# What the eIF5B surface asks of a small helical binder

What stands out on this patch of protein? A phenylalanine near the end of the target chain, held in a strand, with greasy neighbours on one side and polar ones on the other. The target is eukaryotic translation initiation factor 5B (eIF5B), which helps the ribosomal subunits join as protein synthesis begins. The binder is a 79-residue chain of three helices. Every structure and every verdict on binding below is computed, not measured at the bench.

Target sequence: MKAEVAQELKSALSSIRLQERGVFVQASTLGSLEALLEFLRTSSIPYSGIRIGPVVKRDVMKASVMLEHDSQYAVILAFDVKIERDAQDMADHMGVKIFHAN

Starting binder sequence: DELERRVRRIRRRIERARRRYRGDDNPFIPFAIRLAAALAAFIERLLRRRSDSEEERERRERRARKFLQLVESIRASLQ

Co-folded model of the target and the binder:
């Protein structure tokens, strides 16, 4: 059932520890997300946000908080997800960097 | 084999850029270079892992290619 799968995904994501300051990570699948997080952990690069799904304006707003805390981390790593045009426009305006793979 | 050589070449280019840049004017640039270098190194390690099957090797190479796109996205932001 789709509702049961969505609940299991949410539970798995909630078990991932986030730092107070760090980059944001978005991916299309849990497996891809976990691979990116392994890279970040082994490279001592902190991450403060994760999500499965396309990059929307809300994601950019969340990442923009880093501009006031540690601006080098005002970054979204977008792995195999689409970036909504208004999100990209907002990121460009605010100075949030989006790096992506298709 | 060809993918591994491409990654090694890109990693060398990033390392040269890292050595040239020591300024404090834009703290994002050093971080972006560090991120790209770390990711390229991670890709190289991923490609050197032994595979138990052909399917495992193919999955790992597909993932490596996607990570390489991410490296190129970072490099593009540096001009």
């Amino acid at each position: 059932m789709k509702a049961e799968v969505a609940q299991e995904l949410k539970s798995a994501l909630s078990s991932i520890r986030l730092q107070e300051r760090g980059v944001f990570v978005q991916a299309s699948t849990l497996g891809s997300l976990e691979a990116l997080l392994e890279f970040l952990r082994t490279s001592s690069i902190p991450y403060s946000g994760i999500r499965i799904g396309p990059v929307v304006k809300r994601d950019v707003m969340k990442a923009s908080v880093m501009l006031e805390h540690d601006s080098q981390y005002a970054v979204i790593l977008a792995f195999d997800v689409k970036i909504e045009r208004d999100a990209q426009d907002m990121a460009d305006h605010m100075g949030v960097k989006i790096f992506h793979a298709n | 084999d060809e993918l591994e050589r491409r990654v090694r070449r890109i990693r060398r280019r990033i390392e040269r850029a890292r050595r040239r840049y020591r300024g404090d004017d834009n703290p994002f640039i050093p971080f972006a270079i560090r991120l790209a270098a770390a990711l390229a190194a991670f890709i190289e390690r991923l490609l050197r892992r032994r595979s138990d099957s052909e399917e495992e090797r193919e999955r790992r190479e597909r993932r490596a290619r996607k990570f390489l796109q991410l490296v190129e996205s970072i490099r593009a932001s540096l001009q």

How does the starting binder meet the target? Through helices 2 and 3. The target's phenylalanine, F99, touches the binder's F28 and L35 from helix 2 and L70, S73, I74 and S77 from helix 3. A second target ring, F39, meets the binder's L35, A38, L39 and F42. The binder's F31 fills a pocket formed by the target's V23, I45, Q72 and Y73, while its K66 pairs with the target's D80. Each round below changes two binder residues and is compared with the running best, which at first is this starting design.

## Around F39 and F99

Pick the right word for the predicted binding of L35Y+I74Y: stronger or weaker? Weaker, by a wide margin, so the running best stays. Before, the binder's L35 lies against the target's F39 and F99, and I74 against F99. Afterwards the model settles on no reliable placement for either tyrosine. Perhaps two larger, partly polar rings crowd a space shaped for aliphatic side chains, though the round cannot say which one matters more.

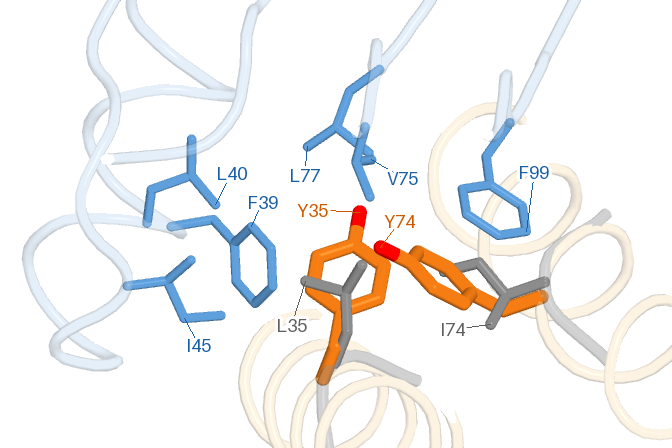
Close-up of L35Y+I74Y, with the old side chains in gray, the new ones in orange and the target's F39, L40, I45, V75, L77 and F99 in blue. Throughout, dashed lines are the polar contacts of just the one model drawn; the text follows the consensus of the predictions, so the two can differ.

Predicted gain, loss or no change from R34L+A38Q? No real change, and the running best stays. The binder's R34 only grazes the target's I45, and the leucine makes no lasting contact at all. Q38 keeps A38's place against F39 and also reaches S43. A likely reason for the tie is that little was lost: R34 was contributing few contacts here, and glutamine is flexible enough to lie beside a ring.

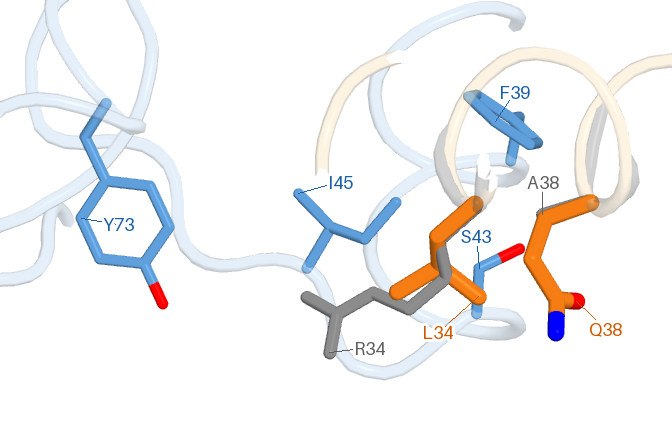
Close-up of R34L+A38Q, with the target's F39, S43, I45 and Y73.

Does F28N+R63W damage the predicted binding? It doesn't; binding holds about level, and the running best is unchanged. The binder's F28 gives up the target's K97 and F99, and N28 finds no lasting partner. On helix 3, W63 keeps R63's contact with A35 and adds S32 and F79. The broad, greasy tryptophan may make up for the lost phenylalanine. The salt bridge between the binder's R49 and the target's E38 also disappears, without a visible penalty.

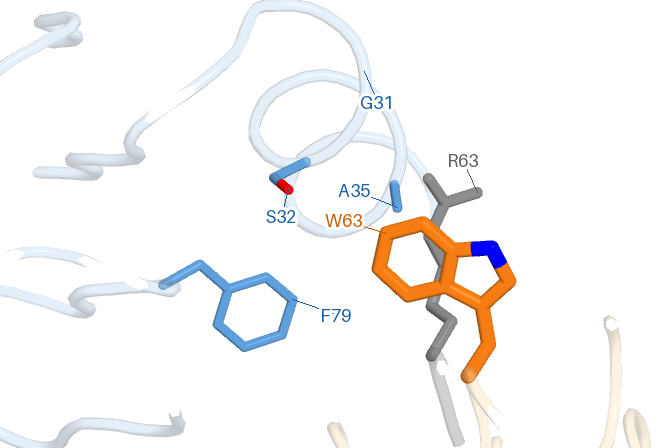
Close-up of R63W, with the target's G31, S32, A35 and F79.

## From the start of helix 2 to the D80 corner

Stronger or weaker: which word fits the predicted binding of P27F+R45P? Weaker, and plainly so; the running best stays. Neither original residue does much, P27 brushing the target's S71 and Q72 and R45 brushing T42, and neither replacement makes a lasting contact. The contacts therefore explain little. One plausible cause is P45, since proline inside a helix tends to disturb it, but P27F is not ruled out.

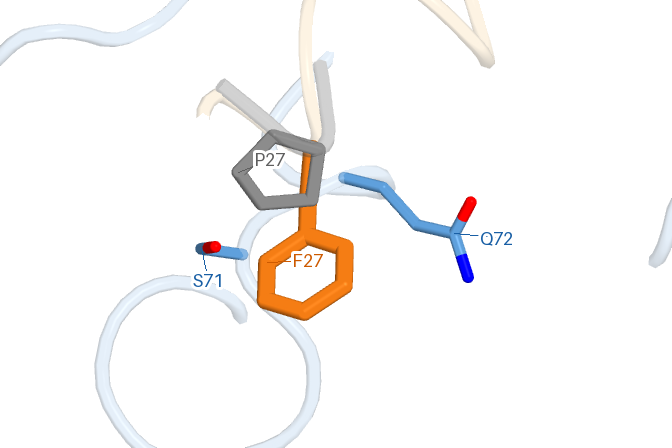
Close-up of P27F, with the target's S71 and Q72.

Is F28N+I74R a predicted gain, a loss or neither? A loss, and a large one, so the running best stays. The binder's F28 had touched the target's K97 and F99, and I74 had touched F99; now neither new residue has a dependable position. F28N was tolerated earlier beside R63W, which throws suspicion on I74R. A long, charged side chain is probably a poor match for the ring of F99.

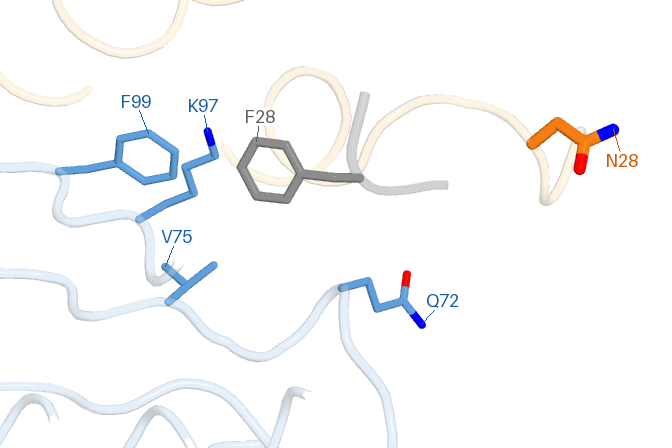
Close-up of F28N, the variant laid onto the earlier design's pose, with the target's Q72, V75, K97 and F99.

Does K66E+F67Y harm binding, according to the model? It does; binding is clearly weaker, and the running best stays. The binder's K66 had a salt bridge to the target's D80 and a hydrogen bond to the backbone of N102, and E66 keeps only the contact with F79. Y67 also holds on to F79 but loses A35 and L36. The likeliest reason is charge, as glutamate and D80 are both negative, though F67Y may share the blame.

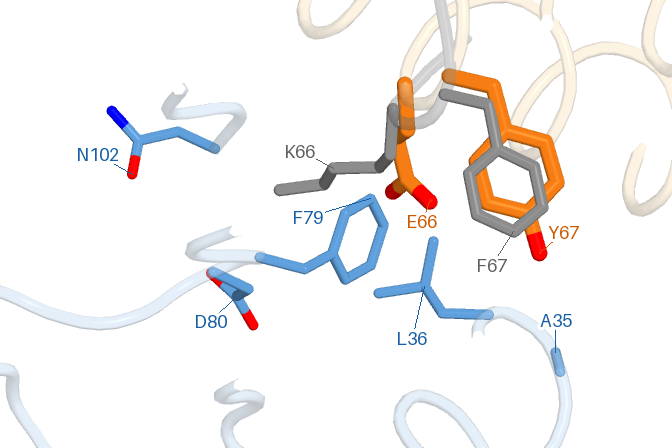
Close-up of K66E+F67Y, with the target's A35, L36, F79, D80 and N102.

## The V23 pocket and the H100 strand

What does the model expect of F31E+R34M, stronger binding or weaker? Much weaker, and the running best stays. The binder's F31 had packed against the target's V23, I45, Q72 and Y73, while R34 barely met I45. Now neither residue can be placed with any confidence. The probable culprit is E31, a negative charge where a greasy ring used to sit, but the two changes were made together.

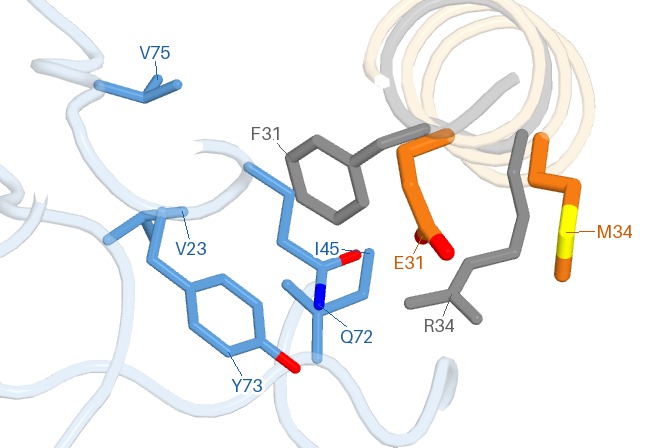
Close-up of F31E+R34M, with the target's V23, I45, Q72, Y73 and V75.

Gain, loss or no change, by prediction, from R34L+L70T? A large loss; the running best stays. The binder's L70 had rested on the target's F99 and H100, and the model no longer gives T70 or L34 a trustworthy position. R34L did no harm earlier beside A38Q, so L70T is the stronger suspect. Threonine is smaller and more polar than leucine, and so probably covers F99 less well.

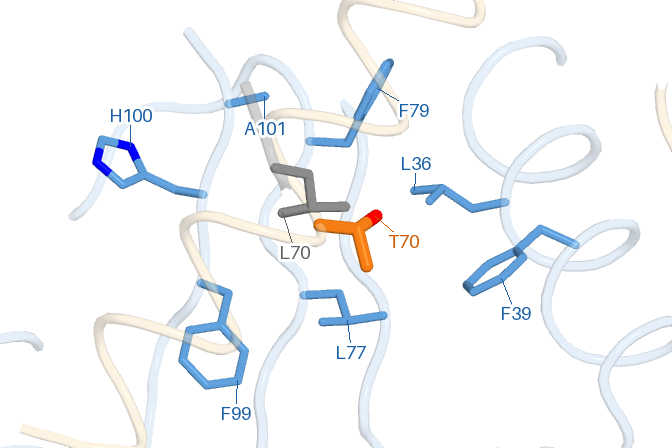
Close-up of L70T, the variant laid onto the earlier design's pose, with the target's L36, F39, L77, F79, F99, H100 and A101.

## F39 and the S43–S44 turn

Does P30V+F42Y weaken the predicted binding? It doesn't; binding improves, and this variant becomes the running best. The binder's residue 30 touches nothing on the target before or after. Y42 stays on the target's F39 but leaves E38, and the R49–E38 salt bridge goes. Nearby, P27 now meets Q72, while F28 trades F99 for S71 and A74. Tyrosine keeps the aromatic ring that suits F39, but the contacts do not show which replacement brings the gain.

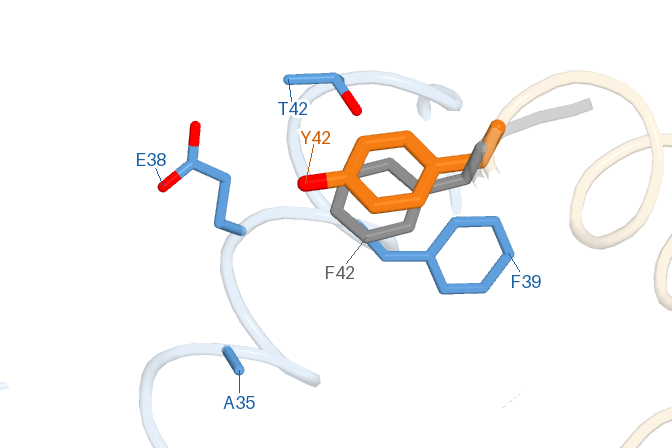
Close-up of F42Y, with the target's A35, E38, F39 and T42.

On the new running best, is R34L+A38V predicted to bind more strongly or more weakly? Far more weakly, so it is not carried forward. Here the binder's R34 hydrogen-bonds to the backbone of the target's S44, and L34 has no such bond and no lasting contact. V38 keeps F39 and adds S43. Leucine's inability to hydrogen-bond through its side chain is the likelier cause, though A38V is not cleared. The same R34L was harmless in the starting design, where R34 did less.

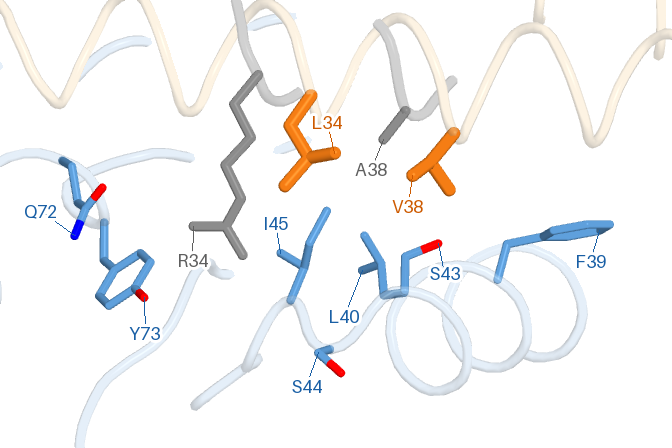
Close-up of R34L+A38V, with the target's F39, L40, S43, S44, I45, Q72 and Y73.

And R34Y+I74L: a predicted gain, a loss or no change? A loss, again large, and the running best stays. Y34 hydrogen-bonds to the backbone of the target's S43 instead of S44 and leans on I45, while L74 keeps I74's contact with F99. Elsewhere, the binder's L35 moves from F99 to L77, and S73 leaves F99. That thinner cover over F99 may be part of the cost, but the contacts do not fully account for so large a drop.

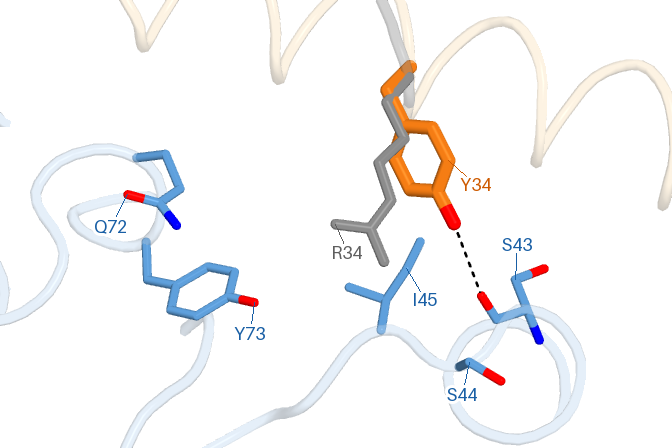
Close-up of R34Y, with the target's S43, S44, I45, Q72 and Y73.

## The K97 edge and the end of helix 3

Does R9E+F28Q damage the modelled binding? No; it improves, and this variant becomes the running best. The binder's residue 9, on helix 1, is clear of the target throughout. F28 had lain against the target's S71, A74 and K97; Q28 keeps K97 and gains a hydrogen bond to the backbone of G95. A polar side chain may simply suit this edge better than a greasy ring, though the effect of R9E has not been separated out.

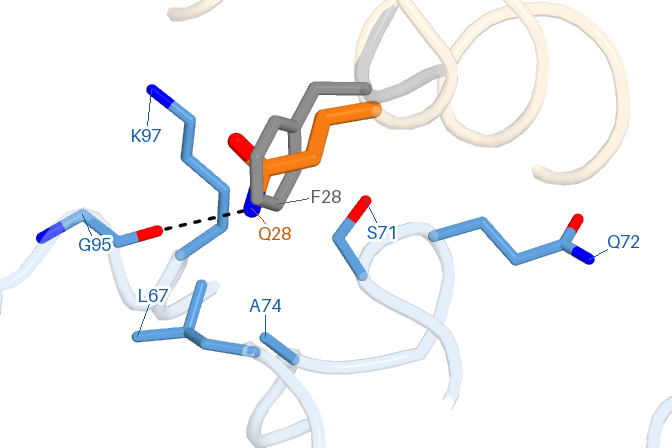
Close-up of F28Q, with the target's L67, S71, Q72, A74, G95 and K97.

Stronger or weaker: how is I74A+R75H predicted to bind? Neither; it comes out about equal, and the running best stays. The small A74 still touches the target's F99, and residue 75 has no target contact with either side chain. The binder's S77 now reaches F99 too, which may offset the smaller residue, while K66 loses some of its packing on D80 and A101.

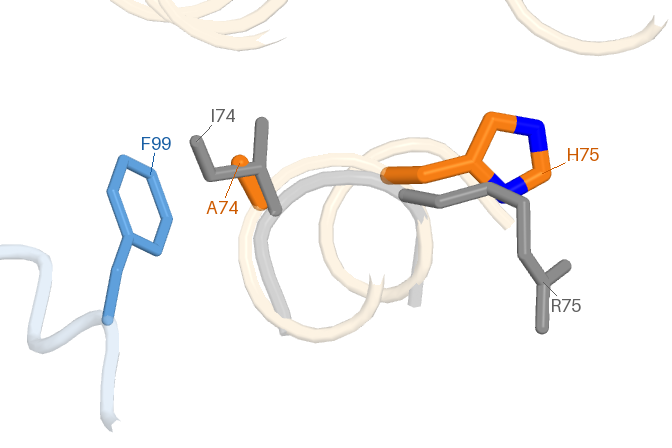
Close-up of I74A+R75H, with the target's F99.

Would the model call L39R+I74V a gain, a loss or no change? A loss, and a severe one; the running best stays. The binder's L39 had sat against the target's F39 and I74 against F99, but neither replacement has a reliable position. Valine is close to isoleucine in character, and even alanine was tolerated at 74, so the doubt falls mainly on L39R, which puts a positive charge where a greasy side chain met a ring.

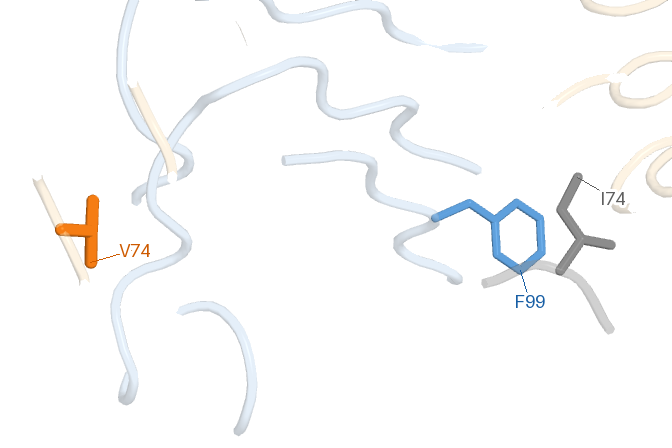
Close-up of I74V, the variant laid onto the earlier design's pose, with the target's F99.

Does I74T+S77L hurt the predicted binding? It doesn't; binding is stable, and the running best stays. T74 keeps the contact with the target's F99. L77 packs against K97 and F99, where S77 had scarcely reached F99, and the binder's Q28 gains a hydrogen bond to the backbone of A74. Extra greasy contact from L77 may only balance what the more polar T74 gives up.

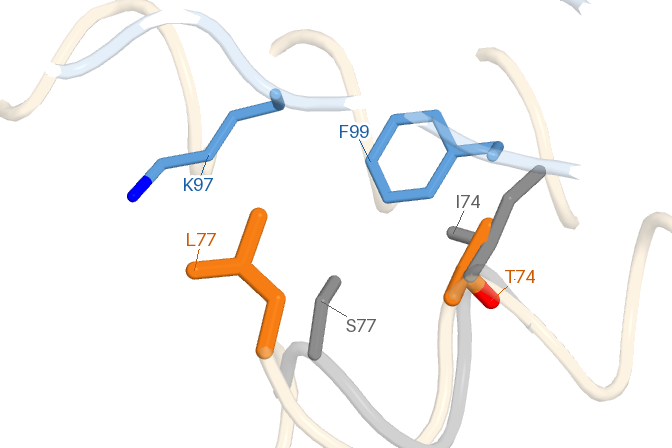
Close-up of I74T+S77L, with the target's K97 and F99.

## The Q72 loop, the D80 corner and the K97 edge

Which way does P27Q+F31Y push the predicted binding, stronger or weaker? Much weaker, and the running best stays. Q27 has only a faint hold on the target's S71 and Q72, where P27 had packed on Q72. Y31 keeps V23, Q72 and Y73 but loses I45 and V75, and the binder's R34 loses its bond to the backbone of S44. Tyrosine's added hydroxyl probably sits badly among greasy neighbours, though P27Q may contribute.

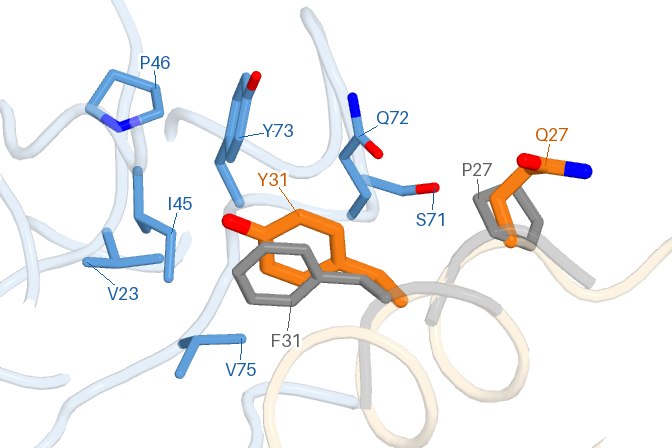
Close-up of P27Q+F31Y, with the target's V23, I45, P46, S71, Q72, Y73 and V75.

Predicted gain, loss or no change from R34L+K66R? A large loss, so the running best stays. R66 keeps the salt bridge to the target's D80 and the contact with F79, but not the hydrogen bond to the backbone of N102 or the packing on A101. L34 again lacks the bond to S44, and the binder's S73 draws back from F99 and H100. Keeping the positive charge is evidently not enough here; lost hydrogen bonds at both sites may be why.

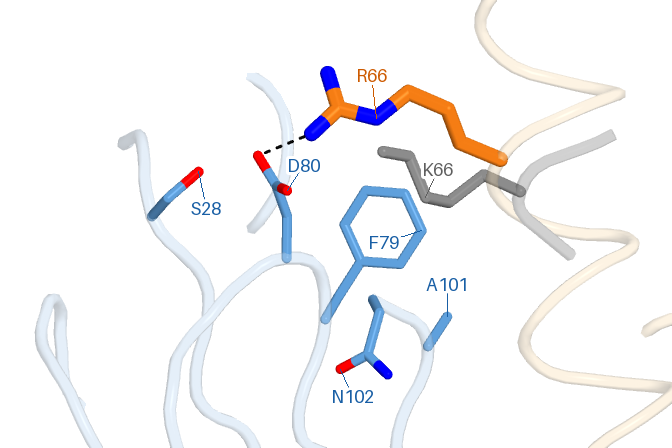
Close-up of K66R, with the target's S28, F79, D80, A101 and N102.

Does Q28M+A38R damage binding, as modelled? It doesn't; binding is about level, and the running best stays. M28 loses the hydrogen bond to G95 but keeps the target's K97 and adds A74. R38 stays on F39, reaches S43 and I45, and hydrogen-bonds to the backbone of S43. Meanwhile the binder's R34 swaps its bond to S44 for one to Q72. The new polar contacts may just offset those given up.

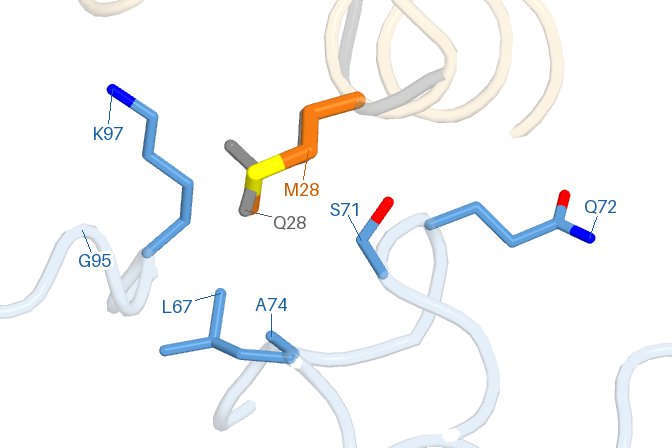
Close-up of Q28M, with the target's L67, S71, Q72, A74, G95 and K97.

## The design that comes out ahead

Which design is the overall best? The one carrying P30V, F42Y, R9E and F28Q, predicted to bind better than the start.

Final binder sequence: DELERRVREIRRRIERARRRYRGDDNPQIVFAIRLAAALAAYIERLLRRRSDSEEERERRERRARKFLQLVESIRASLQ

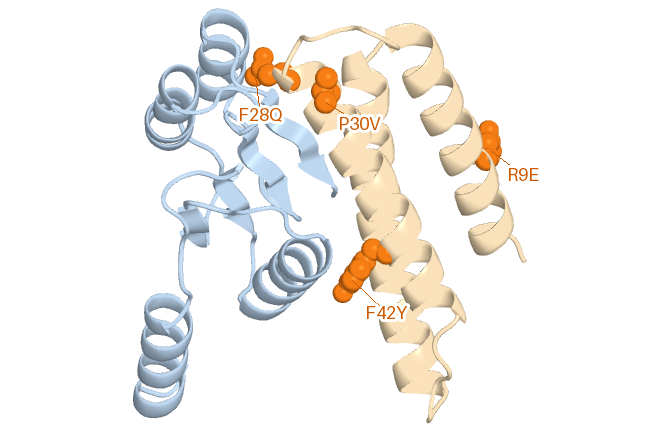
The whole final complex, with the target in pale blue, the binder in pale orange and the side chains that differ from the start as orange spheres.

## What this target wants from a binder

Which positions carry the interface? The predictions favor a greasy core on helices 2 and 3. F31 looks best left as phenylalanine for the pocket around V23, I45 and V75, since glutamate and tyrosine both coincide with large losses. L35, L39 and L70 appear to need aliphatic bulk against F39 and F99, though each was tested only once and alongside another change. Position 42 suits an aromatic ring on F39, and tyrosine appears in the better design.

Where does polarity help? At K66, where lysine reaches both D80 and N102 and neither glutamate nor arginine kept up in its pair. R34 seems worth keeping once it bonds to S44, since every round that replaced it after that point fell sharply. Position 28 is more forgiving: glutamine is in the best design, while asparagine and methionine each held level in one pairing.

What bends, and what should be avoided? Position 74 accepts alanine or threonine in the pairs tried, and A38 accepts glutamine or arginine. The predictions warn against charge facing F39, F99 or the V23 pocket, negative charge near D80 and, more tentatively, proline within helix 2 at position 45. They also suggest that adding contacts does not by itself improve binding.